Mutating a nanobody against ribonuclease P protein component 2

The target, ribonuclease P protein component 2 from a Candidatus Woesearchaeota archaeon: MKPLLPSLRERKRYLVYEIISNGPIQDTKTVSKTFWSAFNRYLGELGCSQAGIMILEDKYNKQNQRGVIRVNNKFVDKIIANLALIDNIDNQKTIVNTVGVSGTLKKAQGKYIAA

The starting nanobody (VHH): QVQLVESGGGLVQAGGSLRLSCAASGLTSNILMVGWFRQAPGKEREFVAAILSDGDTLYADSVKGRFTISRDNSKNTQYLQMNSLKPEDTAVYYCAALSRGSGGNYGTYFYWGQGTQVTVSS

The site was a helical face of the target, with I80, A81, A84 and L85 forming a hydrophobic patch bordered by Y42, D77, K78 and a strand around N97. Nanobody residues L32 and M33 in CDR1, L98 and F110 in CDR3, and F37 and F47 in the framework covered the patch. Salt bridges joined nanobody D54 and D56 to target K78, R100 to target D77, and E44 to target K93.

Numbering is sequential along each chain and follows no antibody scheme. All structures and changes in binding were computed predictions, with nothing measured at the bench. Each mutant was built on the best nanobody so far, called the template, and compared with it.

The first mutant combined Y106->Q and F110->D in CDR3, and predicted affinity fell sharply. Y106 had rested against target I80, G100 and V101, whereas glutamine only grazed I95. F110 had covered target A84, and aspartate found no lasting partner. The pose shifted, bringing nanobody Y109 onto target L85 and breaking the backbone hydrogen bond from T108 to target N97. Stripping aromatic cover from a nonpolar surface was the likely cost, though this mutant could not apportion it between the mutations.

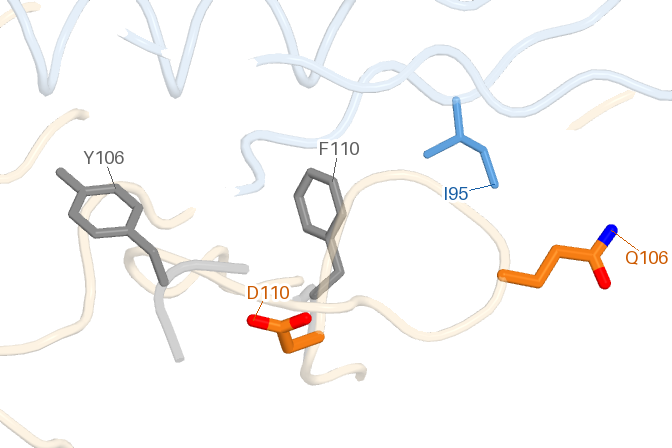
Y106->Q and F110->D near target I95, with the old binder laid onto the new pose, old side chains in gray, new ones in orange and the target in blue. Only one of the repeated predictions is pictured each time, with dashes for its possible hydrogen bonds; the text counts only contacts that most of the models share.

L32->I, in CDR1, was predicted to strengthen binding, and this mutant became the template. Isoleucine lay against target D77 and I80, just as leucine had. Branching closer to the backbone may have improved the fit or steadied the loop, but the contacts themselves did not explain the gain.

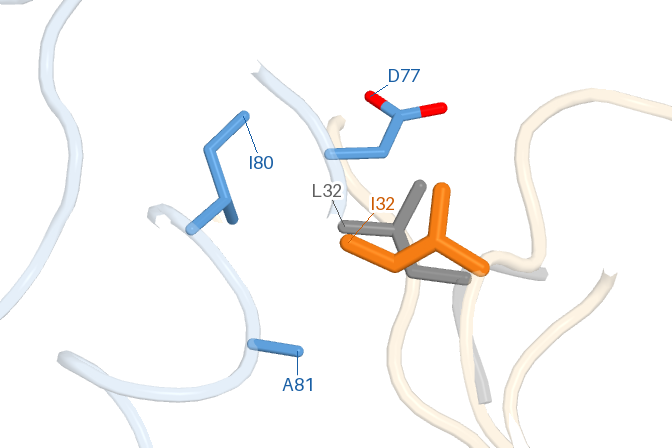
L32->I beside target D77, I80 and A81.

Next door, I31->T left predicted affinity about the same. Neither side chain held a contact with the target, which probably explains the tolerance. Hydrogen bonds appeared from the backbone of nanobody G104 to target Y112, and between the backbones of nanobody Y106 and target V99, without evident benefit. The template kept I31.

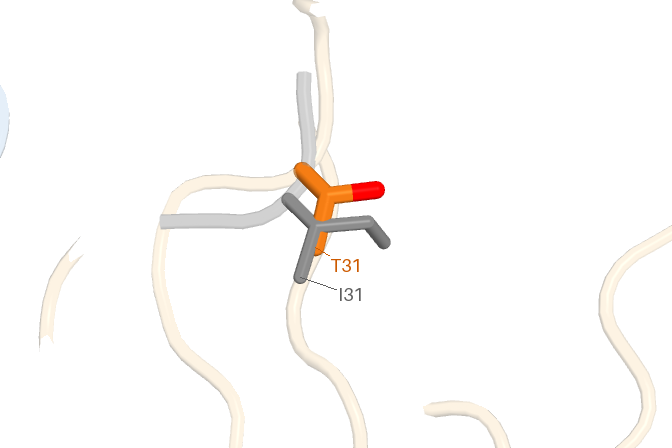
I31->T, with no target residue near enough to draw.

With T108->Q in CDR3, the modelled interaction was essentially unchanged. In the template, threonine touched target I80 and hydrogen-bonded to N97 and the backbone of T98, while glutamine kept no steady contact at all. The contacts did not account for so mild a result, which suggested that those bonds contributed little net stability. Threonine stayed.

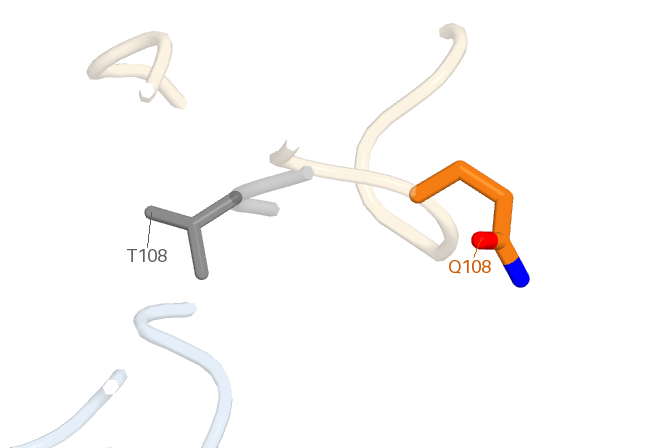
T108->Q, with the old binder laid onto the new pose and no target residue close enough to show.

The I32->N mutant was expected to be a weaker binder. Asparagine made a hydrogen bond to the backbone of target D77 but gave up isoleucine's packing against D77 and I80. Nanobody L52 also replaced L98 against target A81. A polar bond was apparently poor compensation for the lost hydrophobic contact.

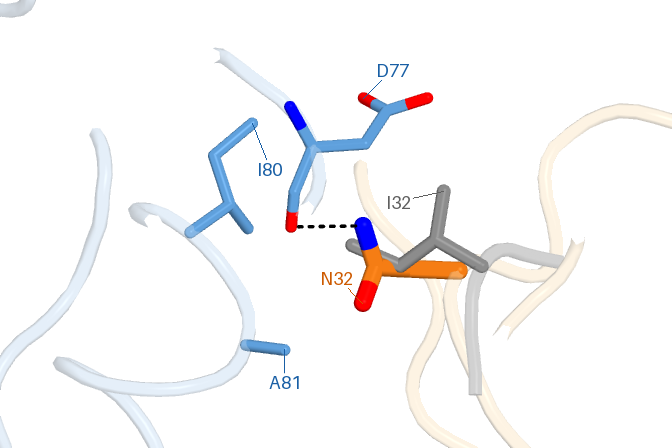
I32->N next to target D77, I80 and A81.

The CDR3 mutation L98->Y weakened the modelled interaction. Leucine had sat over target A81 and A84, whereas tyrosine lay on I80 and A84. Nanobody L52 picked up A81, and T108 lost its backbone hydrogen bond to target N97. Alanines let a partner approach a helix closely, and the long phenolic side chain may have been too bulky for that approach.

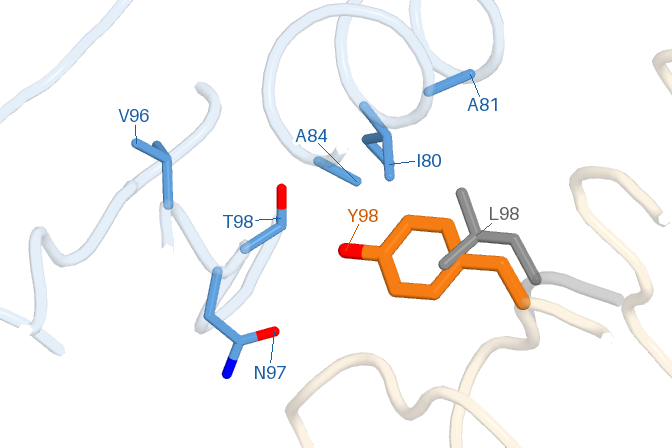
L98->Y among target I80, A81, A84 and residues V96 to T98.

L98->F, the same ring without the hydroxyl, lowered predicted affinity too. Phenylalanine kept target A81 and A84 and added I80, so touching more of the patch was no guarantee of a better fit. With both aromatics faring worse, the size or flat shape of the ring seemed a likelier problem than tyrosine's hydroxyl.

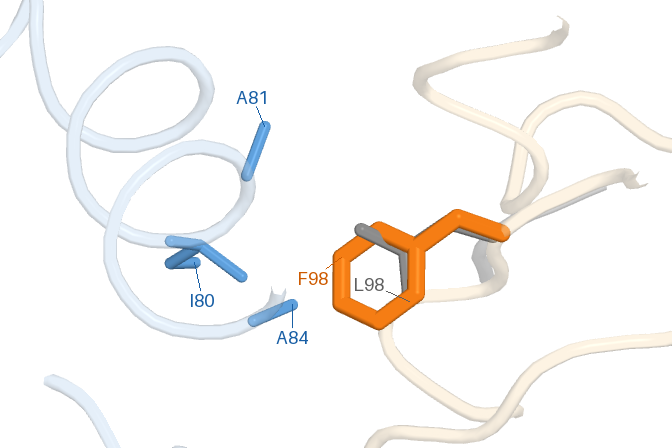
L98->F with target I80, A81 and A84.

In CDR2, D54->W made no appreciable difference to predicted binding. The salt bridge to target K78 gave way to tryptophan packing against D77 and K78 and hydrogen-bonding to Y42. Nanobody L52 and D56 lost their respective packing and salt bridge with K78 and engaged Y42, while I32 came off target D77. Gains and losses plausibly cancelled, and D54 was retained.

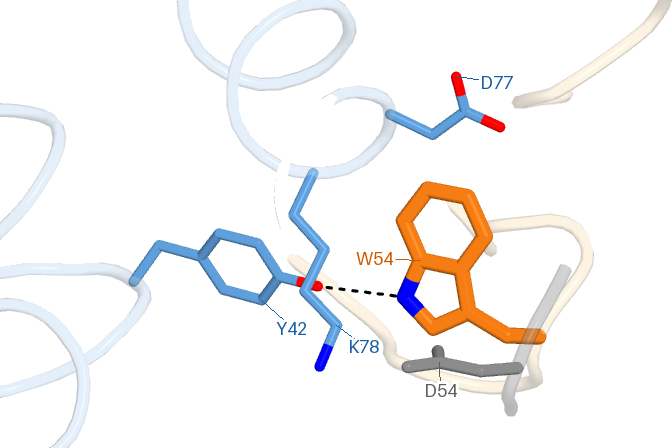
D54->W alongside target Y42, D77 and K78.

After T108->L, the modelled interface deteriorated badly. Leucine leaned on target I80, N97 and T98 and kept the backbone hydrogen bond to N97, but threonine's other hydrogen bonds vanished, and nanobody L98 lost target A81. Since glutamine had shed those bonds harmlessly, their loss was an insufficient explanation. Perhaps leucine, lodged against the strand, disturbed the neighbouring packing.

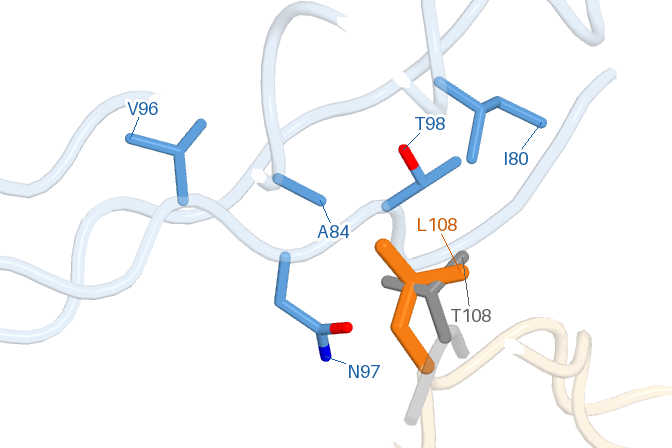
T108->L with target I80, A84 and residues V96 to T98.

I32->H was predicted to weaken binding greatly. The nanobody could no longer be placed reliably, so there were no new contacts to read. A flat, polar ring was presumably a poor substitute for isoleucine against target D77 and I80.

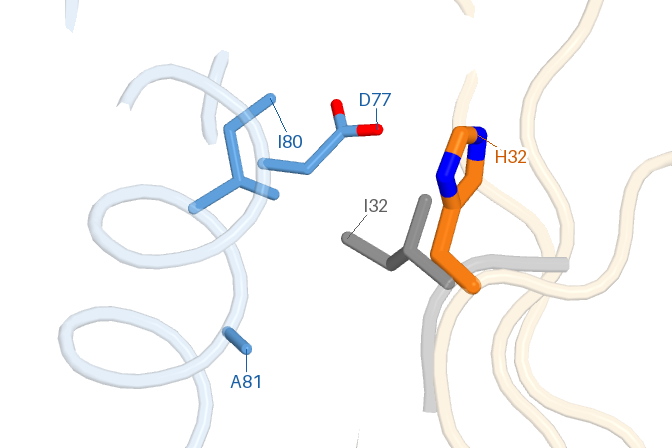
I32->H laid onto the template's pose, near target D77, I80 and A81.

The L98->I mutant was expected to be a far weaker binder. Where leucine had packed against target A81 and A84, its isomer only brushed them. Size and hydrophobicity were conserved, which pointed to shape: leucine forks farther from the backbone and probably put its methyl groups where the short alanines could meet them.

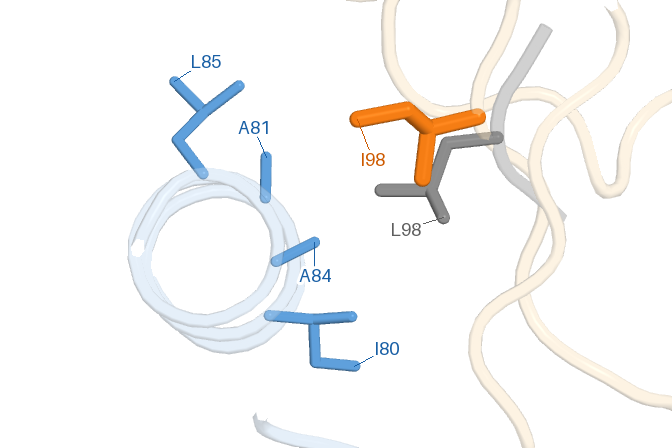
L98->I facing target I80, A81, A84 and L85.

F110->I brought a steep fall in predicted affinity. Isoleucine failed to hold the contact with target A84, and nanobody E44 stopped packing against target K93. Hydrophobicity alone seemed insufficient here without the reach of the ring, consistent with aspartate having lost A84 in the first mutant.

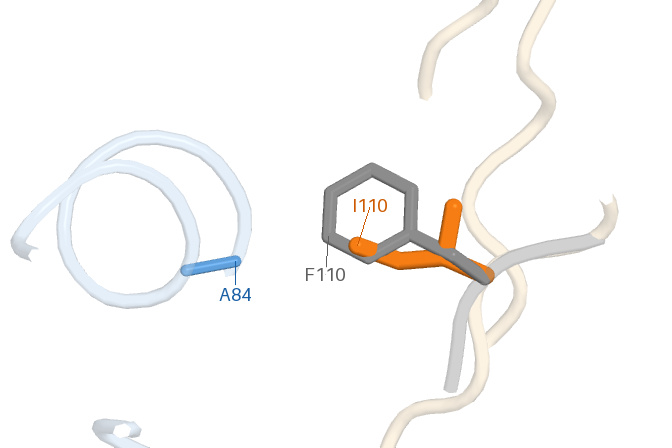
F110->I near target A84.

With L98->S, the modelled interaction became much weaker, and no dependable pose emerged. Small, polar serine probably could not replace leucine's cover of target A81 and A84. Larger, smaller and differently branched side chains had now all done worse than leucine.

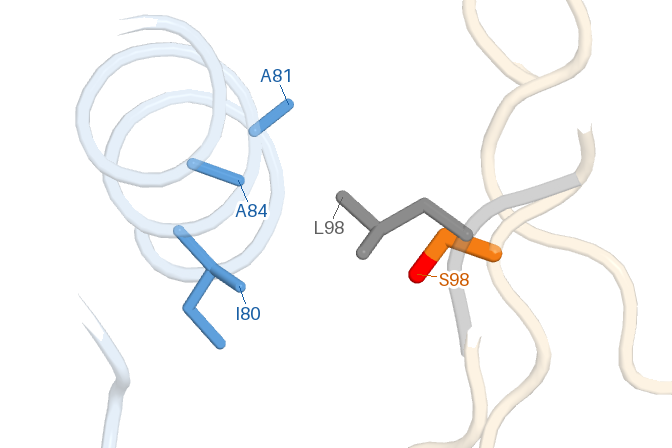
L98->S superposed on the template's pose, with target I80, A81 and A84.

Pairing I32->K with Y106->I caused a large drop in predicted affinity and left the binding geometry uncertain. In the template, I32 packed against target D77 and I80, while Y106 by now only skimmed V99 and Y112. The earlier polar replacements at position 32 made lysine the likelier culprit, but neither mutation was tested alone.

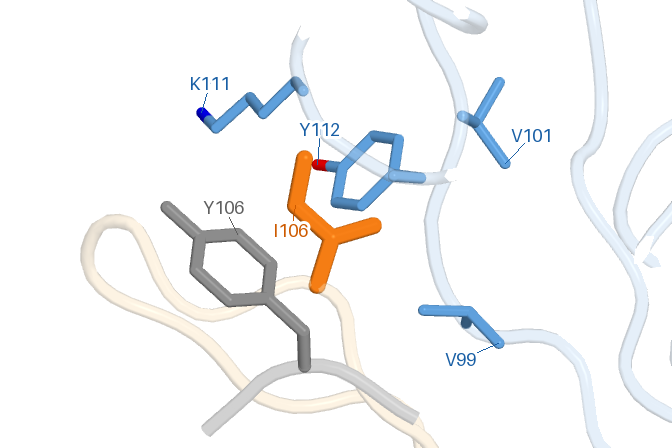
Y106->I laid onto the template's pose, near target V99, V101, K111 and Y112.

L58->Y, in CDR2, improved the modelled interface and joined I32 in the template. Leucine had touched only target Y42. Tyrosine preserved that contact, extended to L85 and formed a hydrogen bond with N82. A ring tipped with a hydroxyl appeared well suited to this corner, where nonpolar surface adjoined a polar residue.

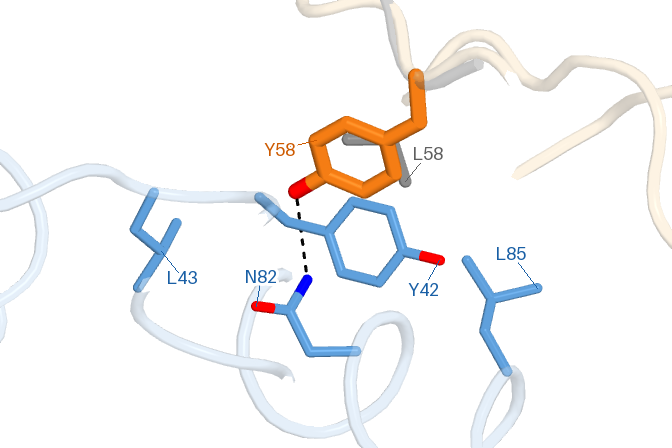
L58->Y among target Y42, L43, N82 and L85.

On the new template, I32->R was predicted to weaken binding severely, and it yielded no trustworthy pose. Target D77 offered a possible salt bridge, but isoleucine had also covered I80. Like the asparagine, histidine and lysine mutants, this one suggested that compact nonpolar packing mattered more here than a polar partner for the aspartate.

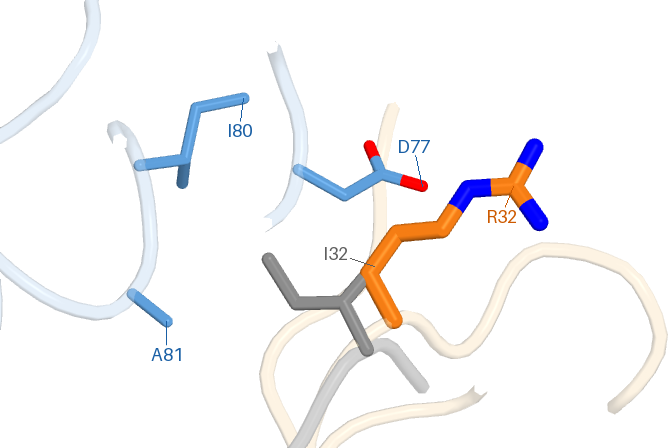
I32->R superposed on the template's pose, beside target D77, I80 and A81.

When N30->D in CDR1 was combined with T108->S, predicted affinity rose, and both mutations were kept. Position 30 had no persistent target contact before or after. Serine retained the hydrogen bonding to the backbone of target T98 and added a bond between the backbones, while giving up threonine's contacts with I80 and N97. A smaller side chain may have let CDR3 settle against the strand, or aspartate may have acted indirectly; their contributions could not be separated.

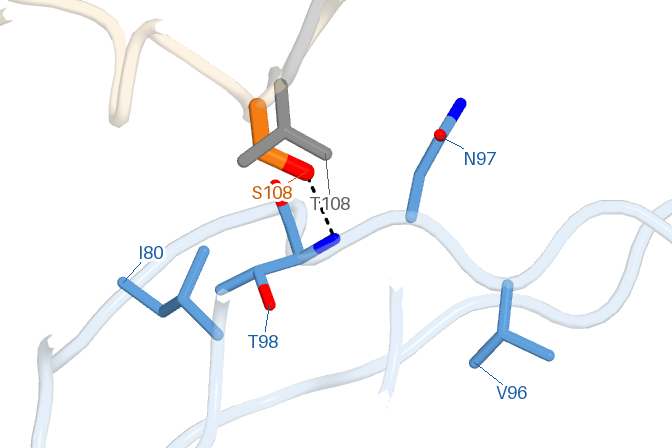
T108->S with target I80, V96, N97 and T98.

That mutant was the best design overall. It carried N30->D, L32->I, L58->Y and T108->S, had a confidently modelled interface, and was expected to be a much stronger binder than the starting nanobody.

Its sequence: QVQLVESGGGLVQAGGSLRLSCAASGLTSDIIMVGWFRQAPGKEREFVAAILSDGDTYYADSVKGRFTISRDNSKNTQYLQMNSLKPEDTAVYYCAALSRGSGGNYGSYFYWGQGTQVTVSS

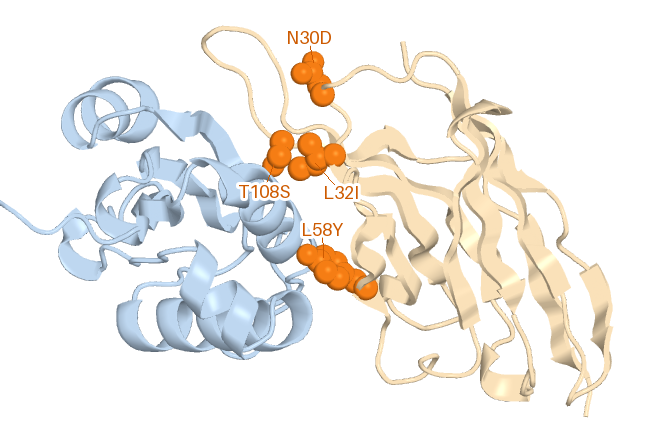
The whole final complex, with the target pale blue, the nanobody pale orange and the side chains from N30->D, L32->I, L58->Y and T108->S as orange spheres.

Against this target, the predictions favored closely fitted hydrophobic cover over I80, A81, A84 and L85. On the nanobody, that meant isoleucine at 32, leucine at 98 and phenylalanine at 110, supported by M33 and F47, which were never varied. Shape counted as well as hydrophobicity, since changing leucine to isoleucine raised predicted affinity at 32 and sharply lowered it at 98.

Around that core, they favored tyrosine at nanobody position 58, to meet target Y42 and N82, and serine at 108 against the backbone of target T98, at least in the company of D30. The final model also paired nanobody D54 and D56 with target K78, R100 with D77, E44 with K93 and D61 with R41, although only D54 was probed, and it proved replaceable. The predictions disfavored polar or charged residues at 32, an aromatic ring, isoleucine or serine at 98, leucine at 108, and loss of the ring at 110.